Scientist: The target is a toxin from Pseudomonadota, possibly just one domain of it: MGTYKLTQAAAADFEHIFDFGIDTFGLEQALAYQNGLKQRFDELSEQPELFPAVEHLRKGYRRSSYGSHAIYYGIEEGGVVIVRILGQQNLEKAF

The starting nanobody, numbered sequentially along its chain, is: QVQLVETGGGLVQPGGSLKLSCAASGSISSDDEMGWYRQAPGKQRELVATMLPFGSTRSEDSVKGRFTISRDNAKNTVYLQMNSLKPEDTAVYYCNALDIQNGFFDYWGQGTQVTVSS

Modelled complex:
């Protein structure tokens, strides 16, 4: 059993990624990418320790790369919490 | 800019209780992890208890059952209720907040001394 939740920040990231995808690549590609992210969130909820920890940033958090983005998440009771979804070329600016 | 202000430390006898408070100002929200770390003389700072974005908590095994973390999101304040205090709990206790809006930047309070001694 595993579920996932998005923080408000991650939900905003997720929405912005979709909007950018529509504007840049068109609806079909944006939908495919969004569905891929959702499938990755499901994978994280079922195997939360599969991807590397990022303890150098913060203990208890992990990162899963998907396409052009890095999904930052933590493990909580009952599942995972997606805290940010950041563009990989912009990771230094976010930190 | 985030500021964290701790209150509630002091001197207490073994078996006693204290309640620490940490008020956050600035951009910290309920999405942001907030919690408590402590540092005893000559030791590294260690996690005591932290509250994650959706209300789950993590704490060190040595304080489970004795310390309870809680959070009032309307006041951006996190509390640590410390019961059954032991001399080994003596340390400076630091409030911490993880600002996920700005790249996982940690903010730390100035710390409050807790001394457990007979």
């Amino acid at each position: 059993m595993g579920t996932y939740k998005l923080t408000q920040a991650a939900a905003a990231d997720f929405e912005h990624i979709f909007d950018f995808g529509i504007d840049t690549f068109g609806l079909e590609q944006a939908l495919a990418y969004q569905n891929g992210l959702k499938q990755r969130f499901d994978e994280l909820s079922e195997q939360p320790e599969l991807f590397p920890a990022v303890e150098h940033l913060r203990k208890g958090y992990r990162r899963s790369s998907y396409g052009s983005h890095a999904i930052y998440y933590g493990i909580e009771e009952g599942g995972v919490v997606i805290v940010r979804i950041l563009g990989q070329q912009n990771l230094e600016k976010a930190f | 800019q985030v500021q964290l202000v701790e209150t509630g430390g002091g001197l207490v006898q073994p078996g006693g209780s204290l309640k620490l408070s940490c008020a956050a100002s600035g951009s910290i929200s309920s999405d942001d992890e907030m919690g408590w770390y402590r540092q005893a003389p000559g030791k590294q700072r260690e996690l005591v208890a932290t509250m994650l974005p959706f209300g789950s908590t993590r704490s060190e095994d040595s304080v489970k059952g004795r310390f309870t973390i809680s959070r009032d999101n309307a006041k951006n304040t996190v509390y640590l209720q410390m019961n059954s205090l032991k001399p080994e709990d003596t340390a400076v206790y630091y409030c911490n907040a993880l600002d996920i809006q700005n790249g996982f930047f940690d903010y730390w309070g100035q710390g409050t001394q807790v001394t457990v001694s007979s």

Colleague: All the structures and binding effects here come from computation, not measurement.

Scientist: The first trial changes the binder's Phe54 to Thr. In CDR2, its ring packs against the target's Lys5, Leu6, Thr7 and Val81. Could that boost binding?

Colleague: No, it is predicted to reduce binding greatly, and the variant has no reliable pose. Threonine is probably too small to cover the same surface.

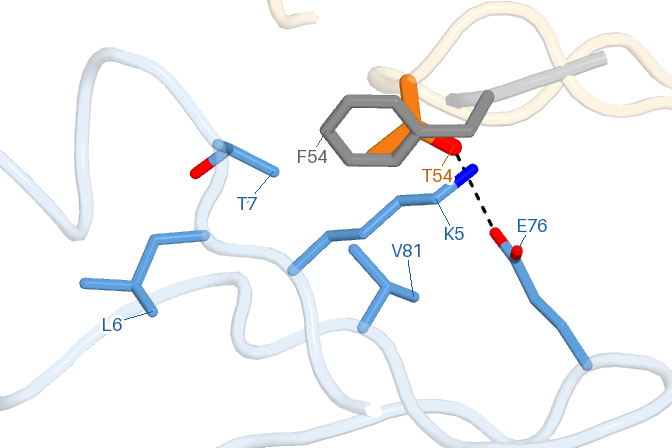
Phe54 to Thr near the target's Lys5, Leu6, Thr7 and Val81, with the old side chain gray, the new one orange and target residues blue. Throughout, dashed lines are the polar contacts of just the one model drawn; the text goes by what most predictions agree on, which may be fewer bonds.

Scientist: The binder's Asp31, in CDR1, rests on the target's Thr7 and Gln8 and hydrogen bonds to the backbone of Gln8 and Ala9. Does Asp31 to Ser leave affinity intact?

Colleague: No, predicted affinity drops, and the placement becomes uncertain. Those target residues begin a helix, where exposed backbone NH groups suit a carboxylate. A short, neutral serine is likely a poor substitute.

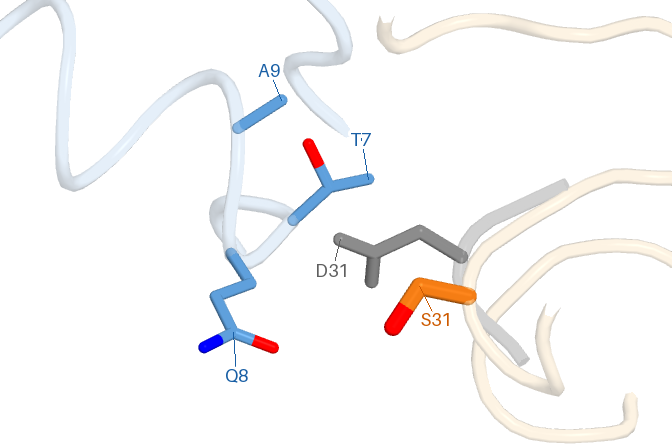
Asp31 to Ser beside the target's Thr7, Gln8 and Ala9.

Scientist: Also in CDR1, Glu33 forms a salt bridge with the target's Arg58 and a hydrogen bond with its Tyr61. Is the Glu33 to Leu variant stronger or weaker?

Colleague: Weaker, by prediction, with no dependable pose. Leucine can make neither polar interaction, which probably accounts for the loss.

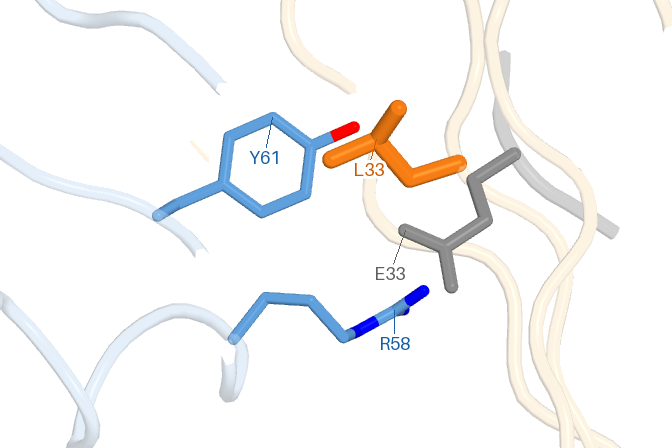
Glu33 to Leu with the target's Arg58 and Tyr61.

Scientist: Pro53 in CDR2 lies against the target's Thr7. Might Pro53 to Arg bind more poorly?

Colleague: Yes, poorer binding is expected, and no convincing pose emerges. Proline may hold the loop in a shape that presents the neighboring Phe54.

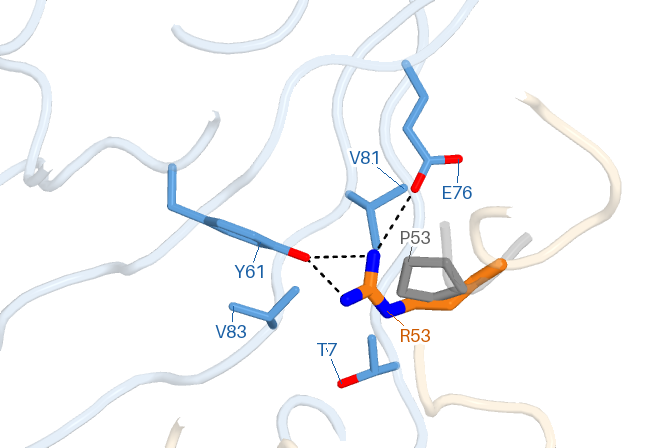
Pro53 to Arg near the target's Thr7, Glu76 and Val81.

Scientist: In CDR3, the backbone of Gln101 hydrogen bonds to the target's Arg84. Would Gln101 to Arg make a stronger or weaker candidate?

Colleague: Stronger, the prediction suggests, so this becomes the working design. Arg101 loses that bond and only grazes the target's Ala9 and Arg84, while the binder's Ile100 gains packing on Val83. The loop may settle better, but these contacts don't clearly explain the gain.

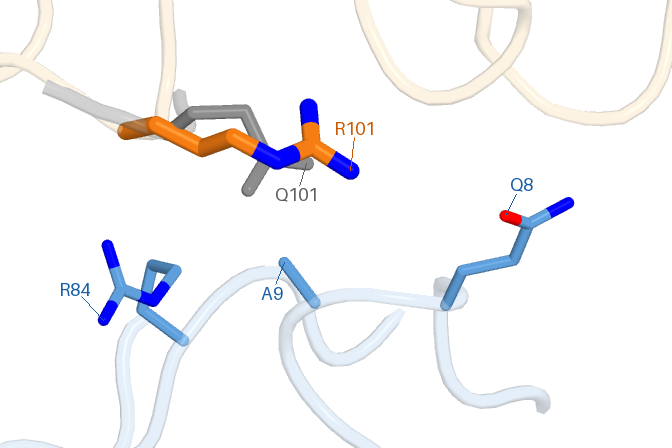
Gln101 to Arg beside the target's Gln8, Ala9 and Arg84.

Scientist: With Arg101 in place, Phe54 still covers the target's Lys5, Leu6, Thr7 and Val81. How does Phe54 to Thr compare now?

Colleague: It is predicted to fall far short of the working design, again without a trustworthy pose. Arg101 apparently cannot compensate for the missing ring.

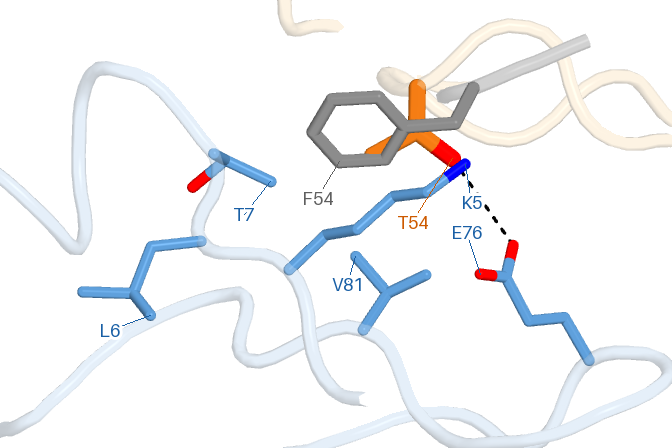
Phe54 to Thr near the target's Lys5, Leu6, Thr7 and Val81.

Scientist: Back at the binder's Glu33, which pairs with the target's Arg58 and Tyr61, could Glu33 to Asn improve binding?

Colleague: No, computed binding falls sharply, and the pose is unresolved. Asparagine is polar, but shorter and uncharged. Taken with leucine, this suggests the site needs glutamate's charge, its reach, or both.

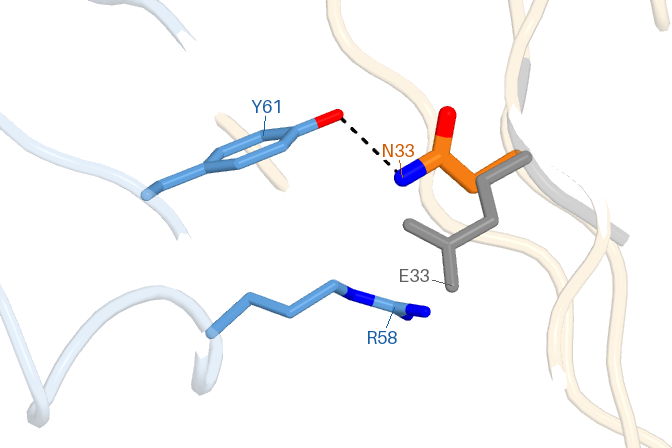
Glu33 to Asn with the target's Arg58 and Tyr61.

Scientist: Phe104 in CDR3 packs among the target's Tyr61, Tyr72, Val83 and Arg84. Does Phe104 to Ile preserve affinity?

Colleague: No, modelled affinity drops steeply, with no credible placement. Isoleucine is hydrophobic too, so this patch probably needs the size and flat face of a ring.

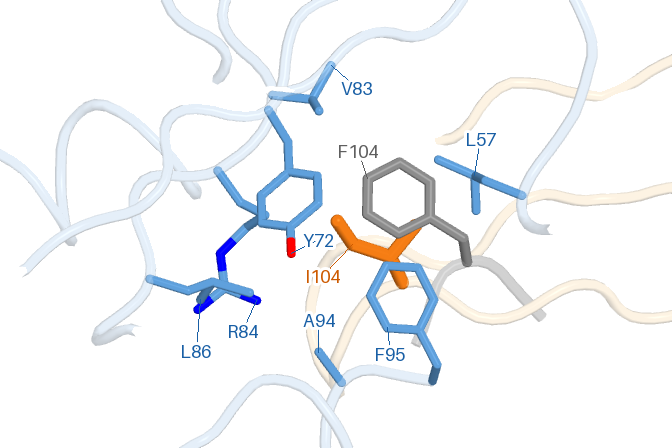
Phe104 to Ile among the target's Leu57, Tyr72, Val83 and Arg84.

Scientist: What about Phe54 to Ser, replacing the ring that lies on the target's Lys5, Leu6, Thr7 and Val81? Stronger or weaker?

Colleague: Much weaker in the prediction, and the binder finds no settled position. Like threonine, serine presumably leaves too much of that surface bare.

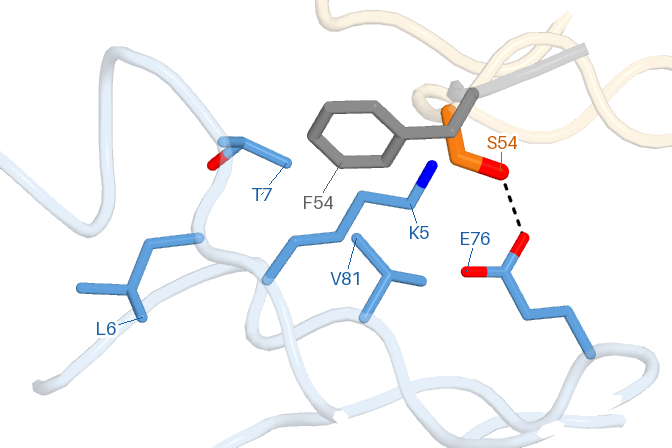
Phe54 to Ser near the target's Lys5, Leu6, Thr7 and Val81.

Scientist: Ile100 in CDR3 touches the target's Thr7, Val83 and Arg84, and its backbone hydrogen bonds to Arg84. Might Ile100 to Val bind more poorly?

Colleague: No, predicted binding is similar, and the working design keeps isoleucine. Valine retains the bond and packing with Arg84 but gives up Thr7 and Val83. Other contacts shuffle: the binder's Pro53 gains the target's Val81, for instance, while Asp31 loses its bond to Ala9. The backbone bond may matter more than the extra carbon.

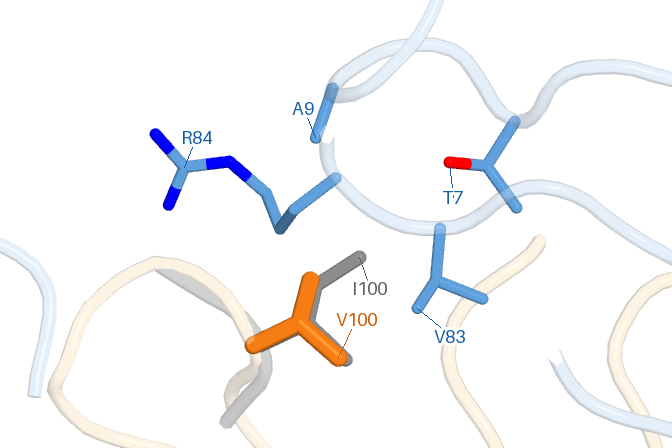
Ile100 to Val with the target's Thr7, Val83 and Arg84.

Scientist: Phe54 to Tyr adds a hydroxyl to the ring against the target's Lys5, Leu6, Thr7 and Val81. Would that be a stronger or weaker candidate?

Colleague: Neither; it seems equivalent in the model, so phenylalanine stays. Tyrosine packs on the target's Lys5, Leu6 and Val81 and hydrogen bonds to the Leu6 backbone. It loses Thr7, and the binder's Phe104 loses Tyr61. Keeping the aromatic ring is likely what counts.

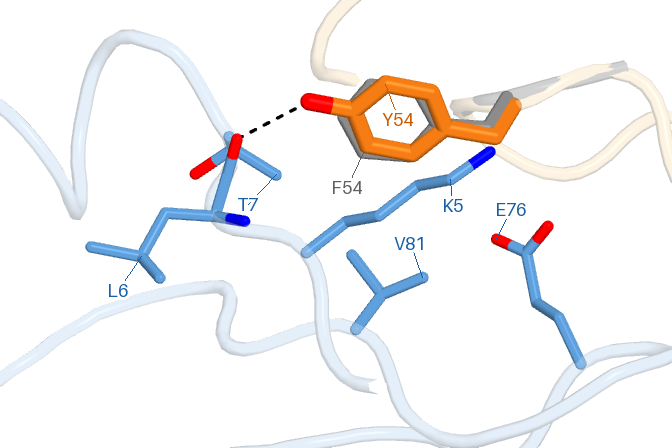
Phe54 to Tyr near the target's Lys5, Leu6, Thr7 and Val81.

Scientist: How does Pro53 to Ile, at the binder's contact with the target's Thr7, compare with the working design?

Colleague: It is expected to do far worse, and yields no firm pose. Neither a charged nor a hydrophobic replacement serves, which points to proline's compact shape or backbone constraint.

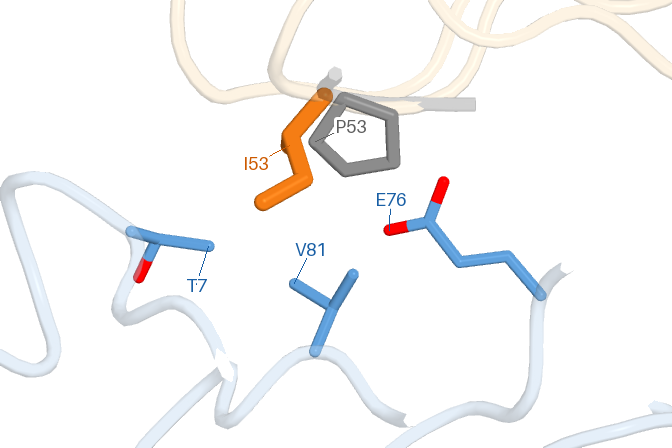
Pro53 to Ile near the target's Thr7, Glu76 and Val81.

Scientist: Could Asp31 to Gly boost binding? The aspartate touches the target's Thr7 and Gln8 and bonds to the backbone of Gln8 and Ala9.

Colleague: No, a large reduction is predicted. Glycine only brushes the target's Thr7 and Val83, and the binder shifts. In CDR2, Leu52, Pro53 and Phe54 lose their packing on the target's Glu76, Thr7 and Leu6, respectively. Asp31 seems to help position the neighboring loop as well.

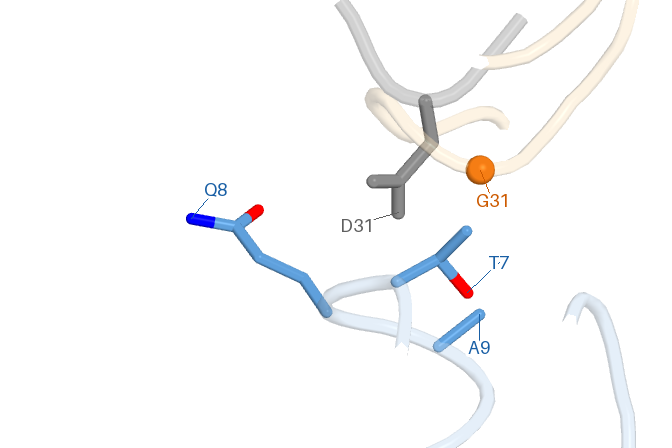
Asp31 to Gly beside the target's Thr7, Gln8 and Ala9.

Scientist: Phe54 to Asp puts an acid where the ring meets the target's Lys5, Leu6, Thr7 and Val81. Does affinity hold up?

Colleague: No, computed affinity falls a long way, and the pose is unreliable. Any attraction to Lys5 probably cannot repay the lost packing, and the target's Glu76 nearby may repel an acid.

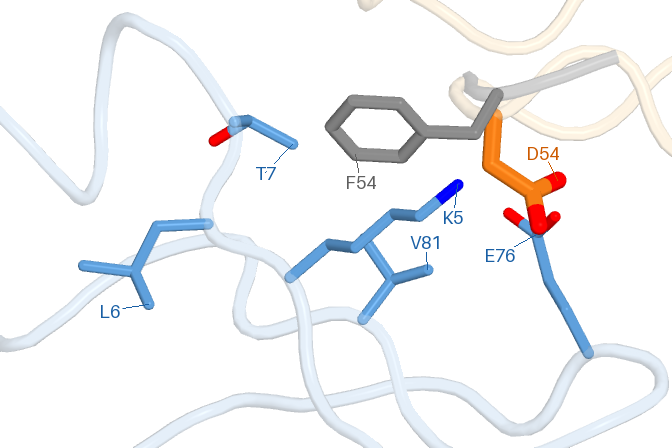
Phe54 to Asp, laid onto the earlier design's pose, near the target's Lys5, Leu6, Thr7, Glu76 and Val81.

Scientist: Leu98 in CDR3 packs on the target's Arg58 and Tyr61. Is Leu98 to Glu stronger or weaker?

Colleague: It is predicted to be weaker. Glu98 keeps Tyr61 but makes no salt bridge with the target's Arg58. The binder's Glu33 and Asn96 also lose their bonds to that arginine and contact the target's Lys59 instead. Leucine may hold the arginine where its polar partners can reach it.

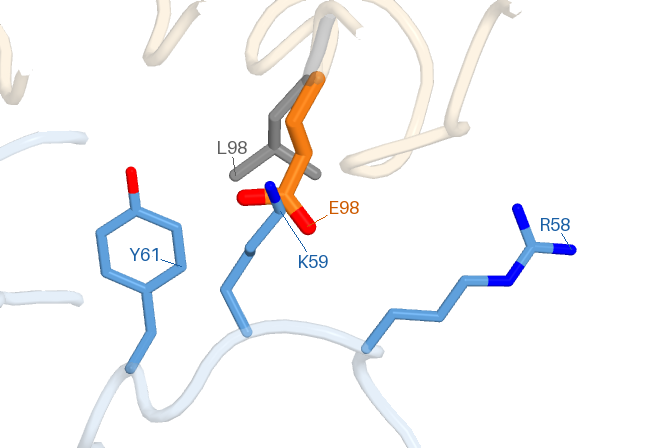
Leu98 to Glu with the target's Arg58, Lys59 and Tyr61.

Scientist: The binder has its own Arg58, in CDR2, which just skims the target's Lys59. Might Arg58 to Ala bind more poorly?

Colleague: Yes, poorer binding is expected. Alanine makes no lasting target contact, and the binder's Ile100 loses its packing on Val83. So faint an original contact doesn't readily explain the drop.

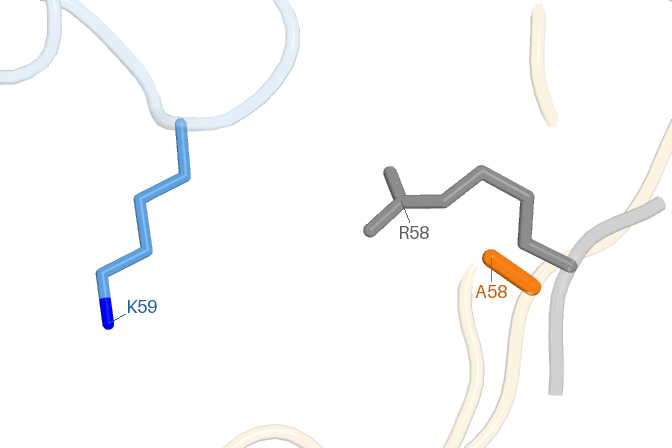
The binder's Arg58 to Ala near the target's Lys59.

Scientist: Would Arg58 to Thr, at that same light contact with the target's Lys59, give a stronger or weaker candidate?

Colleague: Weaker, according to the prediction. Threonine also stays clear of the target, while the binder's Ser56 and Phe104 lose packing on Glu76 and Tyr61, respectively. Both replacements suggest that the long, positive side chain helps, perhaps indirectly.

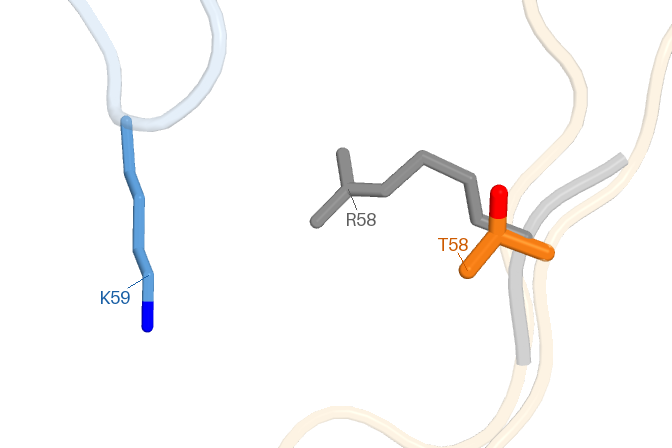
The binder's Arg58 to Thr near the target's Lys59.

Scientist: Gly103 in CDR3 has no steady contact with the target. How does Gly103 to Asp compare with the working design?

Colleague: It is predicted to do far better, and joins Arg101 in the working design. Asp103 only grazes the target's Leu57; the binder's Arg101 now packs on Ala9, and Phe104 loses Tyr61. These contacts don't explain so large a gain. Replacing a flexible glycine might steady the loop.

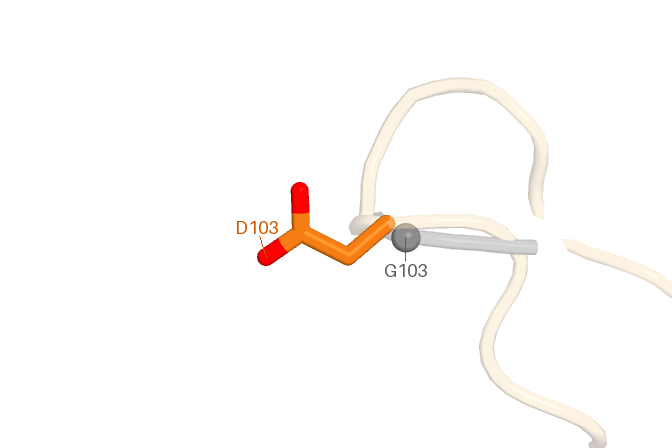
Gly103 to Asp, with no target residue close enough to be drawn.

Scientist: In this design, Phe54 packs on the target's Lys5, Leu6, Thr7 and Val81, and its backbone bonds to Glu76. Could Phe54 to Tyr boost binding here?

Colleague: No, predicted binding stays level, so phenylalanine remains. Tyrosine keeps the target's Lys5, Val81 and the Glu76 bond, and trades packing on Leu6 and Thr7 for a hydrogen bond to the Leu6 backbone. The binder's Gly55 also gains a backbone bond to Glu76. The gains and losses appear to cancel.

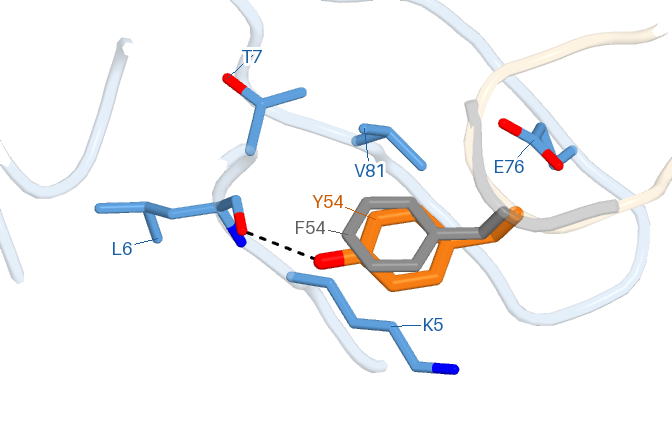
Phe54 to Tyr near the target's Lys5, Leu6, Thr7, Glu76 and Val81.

Scientist: Which design is best overall?

Colleague: The one carrying Gln101 to Arg and Gly103 to Asp. It is predicted to bind far better than the start, with moderate confidence in its interface. Its sequence is: QVQLVETGGGLVQPGGSLKLSCAASGSISSDDEMGWYRQAPGKQRELVATMLPFGSTRSEDSVKGRFTISRDNAKNTVYLQMNSLKPEDTAVYYCNALDIRNDFFDYWGQGTQVTVSS

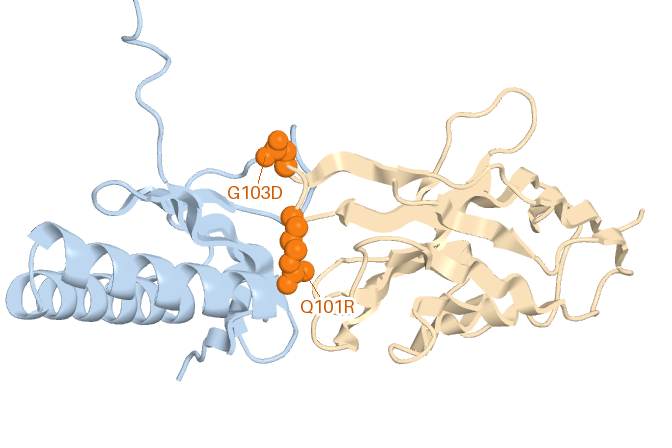
The final complex, with the target pale blue, the binder pale orange and the side chains that differ from the start as orange spheres.

Scientist: So what does this target want from a binder?

Colleague: The predictions favor aromatic anchors: Phe or Tyr at binder position 54, against the target's Lys5 and Val81, and Phe104 against its Tyr72, Val83 and Arg84. They favor Asp31 at the helix beginning with the target's Gln8, and Glu33 paired with the target's Arg58, with hydrophobic Leu98 alongside. Binder position 100 accepts Ile or Val, both keeping the backbone bond to the target's Arg84.

The binder's Pro53, Arg58, Arg101 and Asp103 are also preferred, for less certain reasons. The models argue against swapping either ring for a smaller side chain, removing the acid at 31 or 33, or putting one at 98.